Shaping a minibinder for PTS sugar transporter subunit IIB

How can a small helical protein cover a greasy patch while also satisfying the polar and charged groups around it? That was the problem posed by this site on PTS sugar transporter subunit IIB, where methionine, phenylalanine and isoleucine side chains lay close to asparagines, a lysine and an aspartate. Every structure and outcome here was computed, so the verdicts reflect predictions and not measurements.

The target sequence: MKIMAICGSGLGSSFMVEMNIKKVLKKLDIEAEVEHSDLSSAIPDTADLFVMAKDIADSARIPDDKLVVLSNIIDINELETKLRVYFQLK

The starting binder, 66 residues long: SLEAERRRTAEQTIDNSREFLELALKKGKPRREIRSVLYQAKDRVRELADPDDHVALGAIDDIINA

In silico complex, binder last:
Amino acid sequence: MKIMAICGSGLGSSFMVEMNIKKVLKKLDIEAEVEHSDLSSAIPDTADLFVMAKDIADSARIPDDKLVVLSNIIDINELETKLRVYFQLK
Amino acid sequence: SLEAERRRTAEQTIDNSREFLELALKKGKPRREIRSVLYQAKDRVRELADPDDHVALGAIDDIINA
Repeated sequence: MKIMAICGSGLGSSFMVEMNIKKVLKKLDIEAEVEHSDLSSAIPDTADLFVMAKDIADSARIPDDKLVVLSNIIDINELETKLRVYFQLK
Repeated sequence: SLEAERRRTAEQTIDNSREFLELALKKGKPRREIRSVLYQAKDRVRELADPDDHVALGAIDDIINA
């Protein structure tokens, strides 16, 4: 399974989101390949799940079932909560 | 309680920002990109912390100025 962290500009932001995804996956005991990239690379067939901020998600043409939208990309608790929902965990 | 959960989230944001700084410096990320992310983290900590929680705001400021 491949997860992609997407940010529109500022490569540091997508790097932080990738870092946070890896931490959450380790906590949840889920194995996945995690990468980060920019919005121009966000094509639905390039990953199984895309994680991005709401303002970027409005511009992306990613199906809702492949998309996790964050209101605050810095908040790792929001990310964990939403990843638990995606993976159907408690 | 909601207050306890907000405090926990603020503390996790601070700890995560410290780890981010360490990794980003190690990878040679430009300081302006690092600082941009850390200012977003400070804004989040400010939203979560009590107005009088100078410890939390001081901790994130120390990371930004490192």

In the starting model, the binder's first helix ran across target F15, M16 and M19 and made polar contacts with target N20, K23 and N77. Its second helix met the target around G12, S13 and M16 and along the loop from N72 to D75. Each candidate was made from, and compared with, the best design up to that point, which we will call the parent sequence. All replacements were in the binder.

1. The first candidate carried F20I. In the first helix, binder F20 had rested against target F15, M16 and M19. The predicted outcome for binding was a decline, and the parent sequence was retained. The candidate could not be placed reliably on the target, so there were no new contacts to inspect. Isoleucine is hydrophobic too, but its shorter, branched shape probably could not cover the surface that a flat ring did.

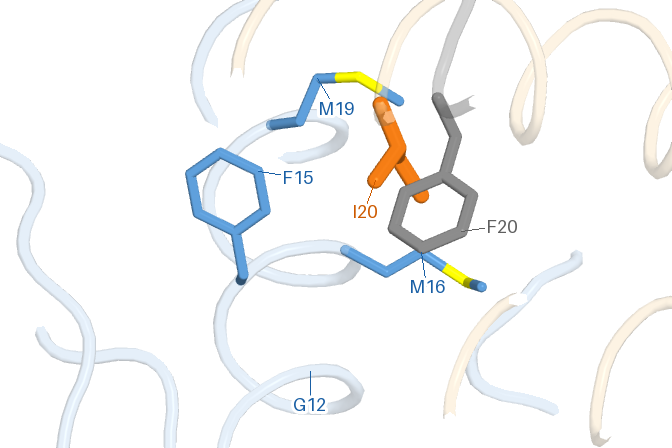
F20I beside target G12, F15, M16 and M19, with the old side chain in gray, the new one in orange and target residues in blue. These views use one predicted model apiece and draw its polar contacts as dashes; the discussion ignores those that don't recur across predictions.

2. The binder was next changed by E33D, in the second helix, where the glutamate had only grazed target L11 and G12. What followed for modelled binding was essentially no net effect, and the parent sequence stayed. The aspartate still brushed target G12. With so light a contact, shortening the side chain while keeping its charge apparently cost little.

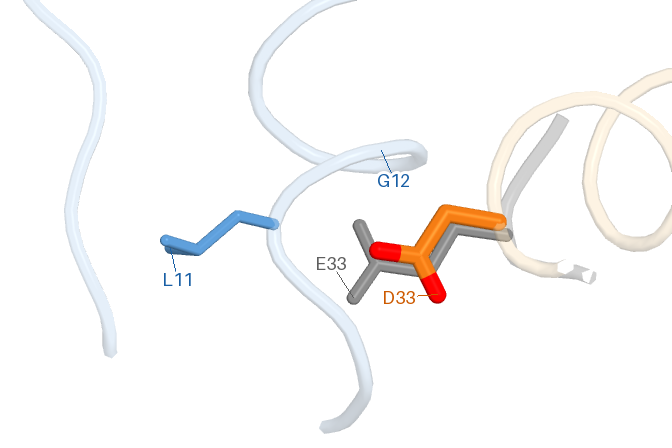
E33D, shown with target L11 and G12.

3. At the same position, E33K reversed the charge of the glutamate that skimmed target L11 and G12. The predicted affinity trailed that of the parent sequence, so E33 remained. No dependable arrangement of the complex emerged. Since aspartate had been tolerated and lysine was not, this spot may prefer a negative charge, as the exposed backbone NH groups at the start of a helix often do.

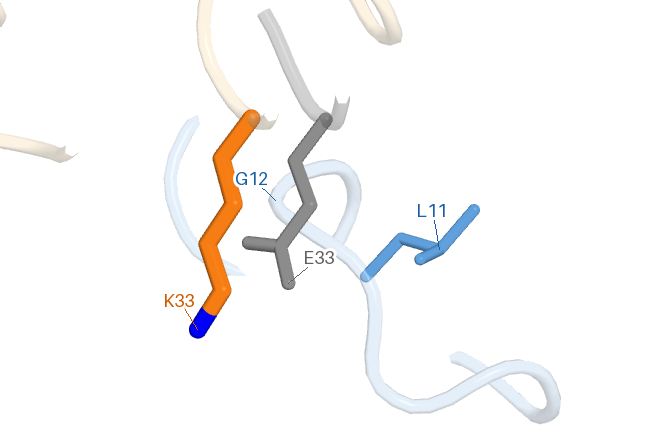
E33K, shown with target L11 and G12.

4. Next came T9Q+D50G+A66Q. Binder T9, in the first helix, had hydrogen-bonded to target N77, while the binder's loop residues D50 and A66 had no lasting contact with the target. This candidate was predicted to bind far better and became the parent sequence, with all three replacements carried forward. Q9 lay against target N77 without that hydrogen bond, and neither G50 nor Q66 engaged the target steadily. These contacts did not explain the gain, and because the replacements arrived together, none could be credited alone.

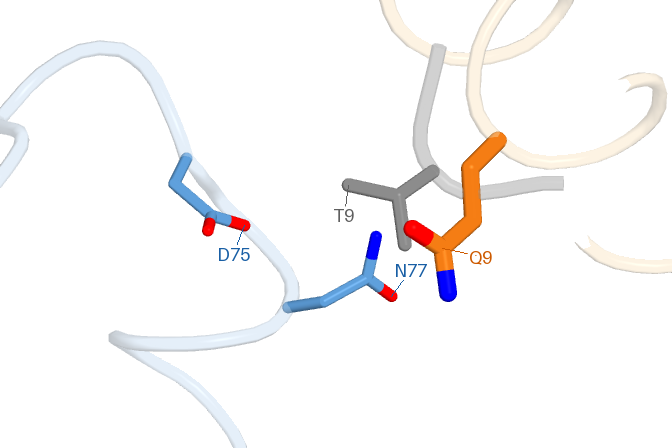
T9Q, with target D75 and N77 drawn.

5. R44P replaced a second-helix arginine that leaned on target I74 and formed a salt bridge with target D75. For this candidate, the computed interface was far worse, and the arginine was kept. The prediction gave no trustworthy placement. Proline cannot pair with an aspartate, and it lacks the backbone NH that a helix uses for hydrogen bonding, so both a lost charge pair and a distorted helix may have contributed.

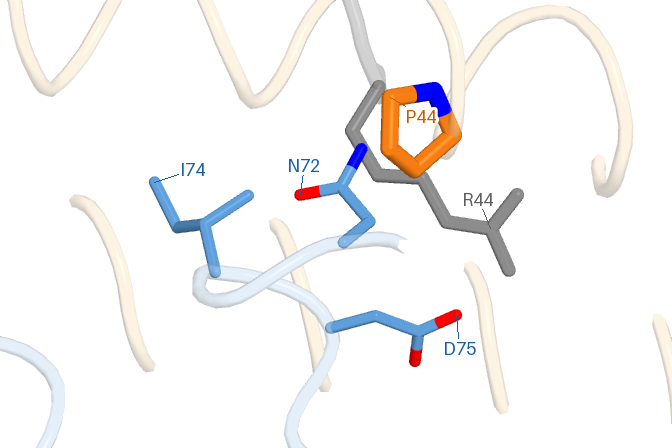
R44P near target N72, I74 and D75.

6. Another replacement in the second helix was A41F, where the alanine had only just reached target I74. The predicted outcome was a large improvement, and this became the parent sequence. F41 pressed against target M16 as well as I74. Elsewhere, binder V37 picked up contact with target S13 and binder Q40 hydrogen-bonded to that serine, while binder N16 lost its hydrogen bond to target N20. The ring probably filled a hydrophobic space between the target's helix and loop that a methyl group had left open.

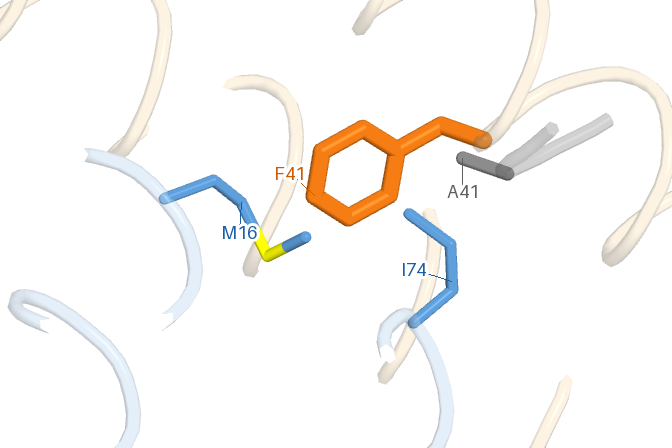
A41F, with target M16 and I74.

7. The binder was then changed by N16Y, at a first-helix asparagine that hydrogen-bonded to target K23. What followed was a severe impairment of predicted binding, and the replacement was dropped. The complex could not be modelled with confidence. A plausible reading is that tyrosine was too bulky for a place where a small amide had sat at hydrogen-bonding distance from the lysine.

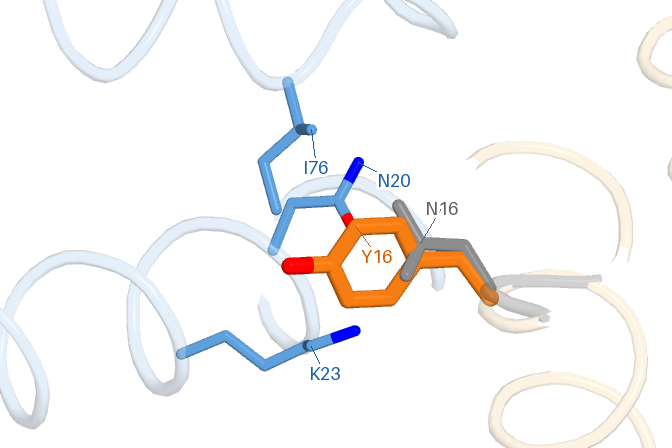
N16Y superimposed on the parent sequence's pose, with target N20, K23 and I76.

8. One helical turn along, E19R replaced a glutamate that lay against target K23 and made a salt bridge with it. The expected affinity fell far behind that of the parent sequence, which therefore stood. No reliable binding geometry was found. The likely reason was electrostatic, since an attractive pair had been exchanged for positive charges facing each other.

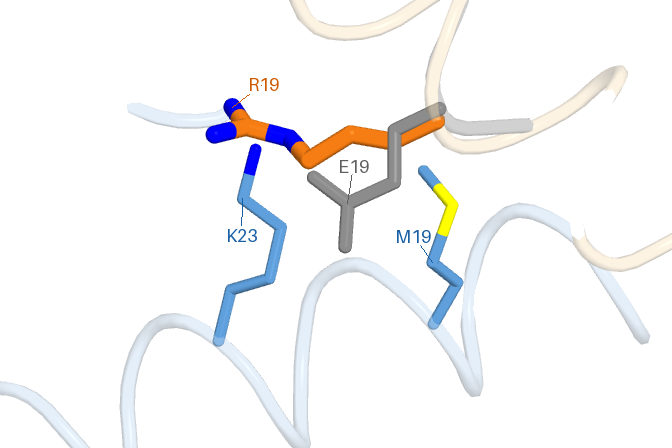
E19R overlaid on the parent sequence's pose, with target M19 and K23.

9. F41V put a small branched side chain in place of the second-helix ring that contacted target M16 and I74. The candidate was predicted to bind far worse, so F41 stayed. Valine still touched the same target residues, and binder N16 regained its hydrogen bond to target N20. However, binder K29 lost its hydrogen bond to target H36, binder E33 lost its bond to the backbone of target G12, and binder Q40 came away from target I74. Taken with the earlier alanine, this suggested that position 41 needed enough bulk to fill the space and seat the neighbouring residues.

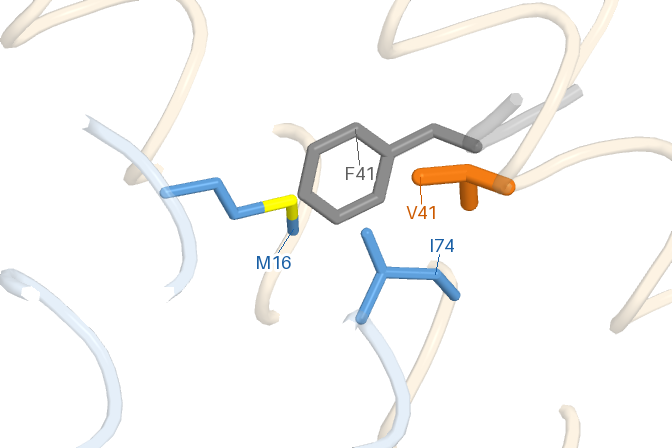
F41V, with target M16 and I74.

10. Next door, Q40W replaced a glutamine that hydrogen-bonded to target S13 and rested on target I74. For this candidate, the modelled interface bound far worse, and the parent sequence was unchanged. Its position on the target was too uncertain to read contacts from. The broad, rigid indole may have been hard to accommodate beside the target's loop, where a slender, flexible glutamine had fitted.

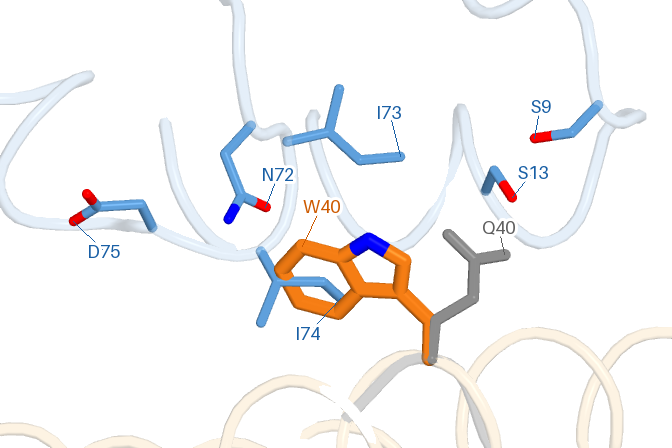
Q40W laid onto the parent sequence's pose, with target S9, S13, N72, I73, I74 and D75.

11. In the loop between the binder's first two helices, the replacement was K29I. The lysine had touched target F15 and hydrogen-bonded to target H36. The outcome for predicted binding was an improvement, and this candidate became the parent sequence. I29 gave up the hydrogen bond but nestled against target L11, G12 and F15. Binder E33 gained contact with target L11 and a hydrogen bond to its backbone, while binder Q40 lost its bond to target S13. Wider nonpolar coverage, perhaps helped by the better-seated glutamate, seemed to outweigh the polar contacts given up.

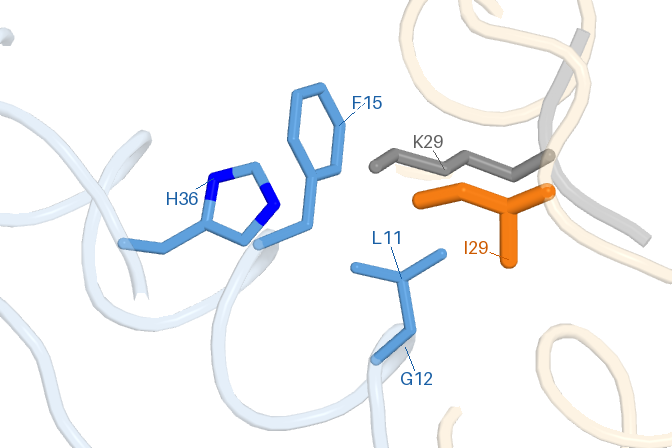
K29I among target L11, G12, F15 and H36.

12. Back in the first helix, the binder was changed by F20H, at the ring that covered target F15, M16 and M19. A large impairment of computed binding followed, and F20 was retained. Of those partners, histidine kept only M16. Binder Q12 also lost its packing against target I76, as did binder E19 against target K23. Histidine is aromatic but smaller and more polar, and the isoleucine tried earlier is nonpolar but has no ring, so this patch appeared to want both breadth and hydrophobicity.

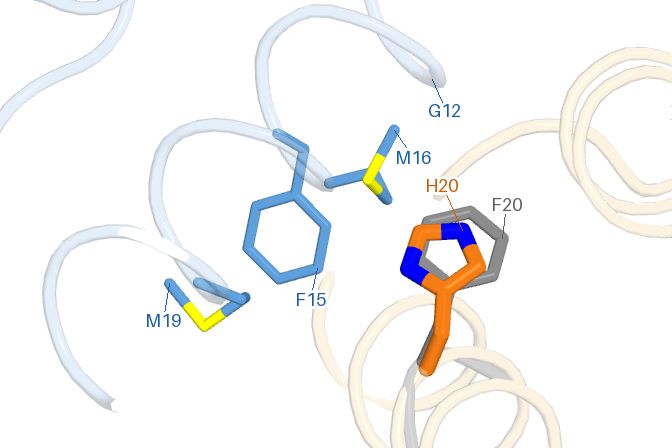
F20H beside target G12, F15, M16 and M19.

13. R8Y altered a residue early in the first helix, where the arginine had made only glancing contact with target N77. The predicted affinity roughly equalled that of the parent sequence, and the replacement was not carried forward. The tyrosine had no persistent contact with the target. This position probably lay too far toward the edge for its charge or shape to matter much.

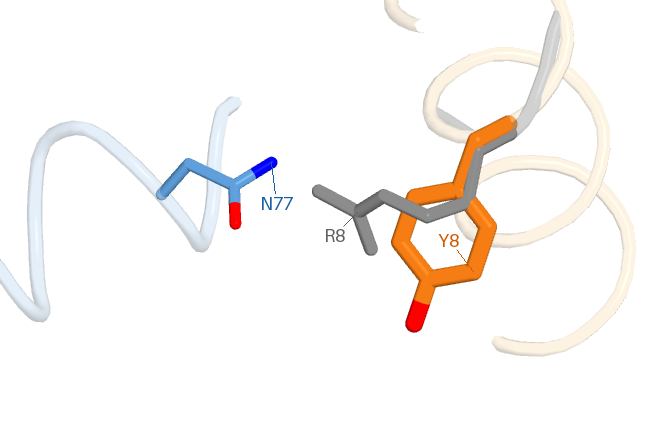
R8Y, with target N77.

14. Q40M replaced the second-helix glutamine, which in the current parent sequence simply rested on target I74. This candidate was predicted to bind about as well, and Q40 stayed. Methionine reached target I73 along with I74, but the added contact brought no clear benefit. Being unbranched and flexible like glutamine, it could presumably adapt where tryptophan, tried in an earlier parent sequence, could not.

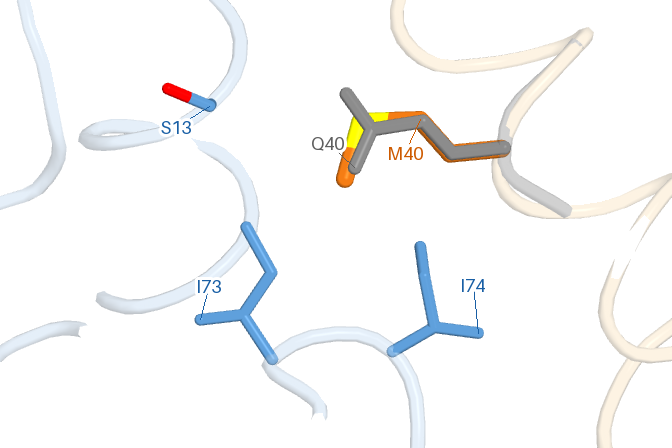
Q40M near target S13, I73 and I74.

15. Q12E exchanged an amide for a carboxylate in the first helix, where the glutamine lay against target I76 and hydrogen-bonded to target N77. The modelled interface bound much as before, and the parent sequence was kept. Glutamate preserved both the packing and the hydrogen bond. It has nearly the same shape and can accept a hydrogen bond from asparagine, which probably explained the tolerance.

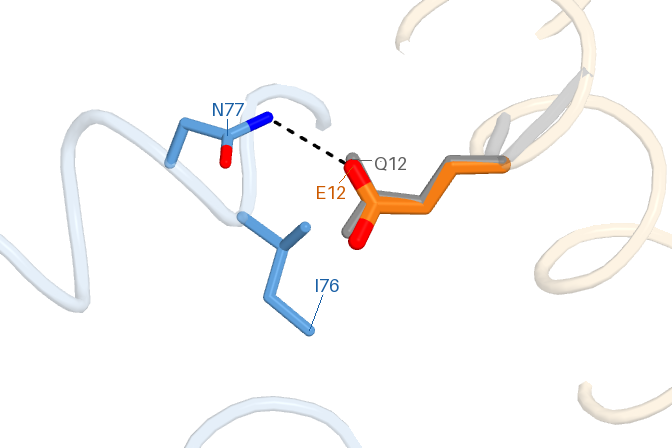
Q12E, with target I76 and N77.

16. Farther along that helix, the replacement was L23I, at a leucine in contact with target F15 and M19. The predicted outcome was a decline in binding, so the leucine remained. Isoleucine touched the same residues, and the contacts alone did not account for the difference. Moving the branch closer to the backbone may have made the fit less snug or the helix less favorable.

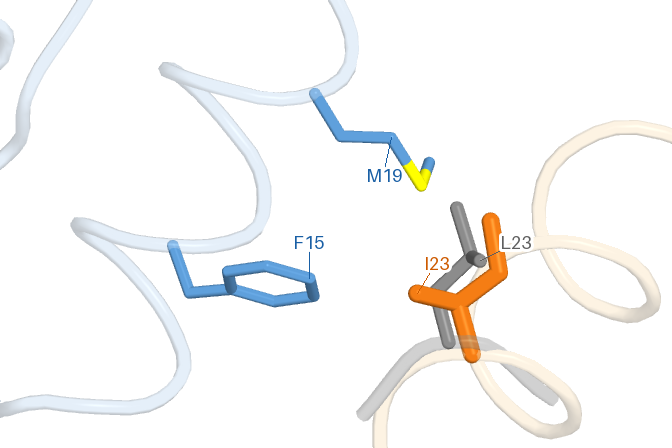
L23I, with target F15 and M19.

17. The binder was changed by Q40R, again at the glutamine lying against target I74. No appreciable net effect on predicted binding followed, and the parent sequence stood. Arginine maintained the contact with target I74 and added a hydrogen bond to target S9. The cost of ordering and partly desolvating a long charged side chain may have offset that bond. Like methionine, it fitted the idea that this position accepted flexible side chains of quite different polarity.

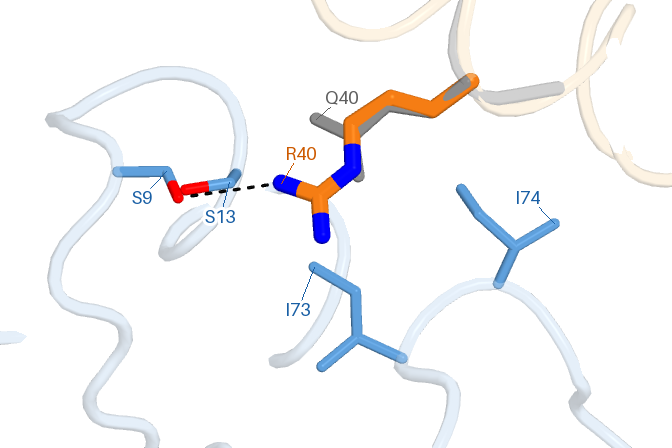
Q40R near target S9, S13, I73 and I74.

The best design overall was candidate 11, which carried T9Q+K29I+A41F+D50G+A66Q. It was predicted to bind far better than the starting binder, and its interface was modelled with confidence.

Its sequence: SLEAERRRQAEQTIDNSREFLELALKKGIPRREIRSVLYQFKDRVRELAGPDDHVALGAIDDIINQ

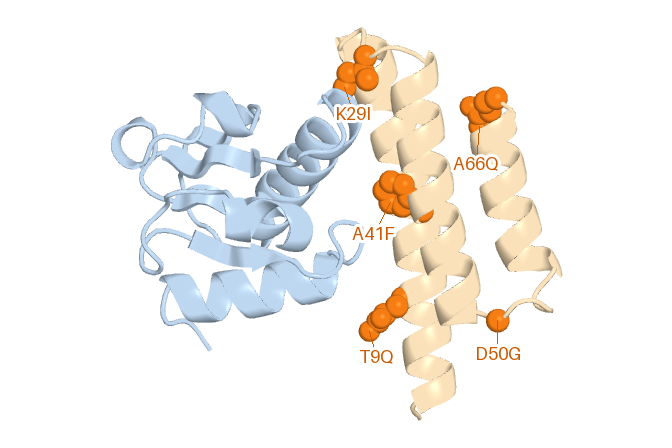
The whole final complex, with the target in pale blue, the binder in pale orange and the side chains that differ from the start as orange spheres.

So what did this target want from a binder? The predictions favored well-fitted hydrophobic cover over target F15, M16 and M19, extending to L11 and I74. On the binder, that meant phenylalanine at 20 and 41, leucine at 23 and isoleucine at loop position 29. Binder A24, K27 and V37 added to that cover, although they were never varied. The predictions also favored T9Q+D50G+A66Q, but only as a group.

Around the nonpolar centre, they favored matched polar partners: a small amide at binder 16 and an acid at 19 for target K23, arginine at binder 44 for target D75, and an acid at binder 33 near the backbone of target L11 and G12. Glutamine or glutamate at binder 12 served target I76 and N77 about equally. Binder position 40 accepted glutamine, methionine or arginine, and position 8 accepted arginine or tyrosine.

The things to avoid in the binder, by these predictions, were smaller or more polar side chains at 20, small ones at 41, isoleucine at 23, positive charges at 19 or 33, bulky rings at 16 or 40, and proline in the helix at 44.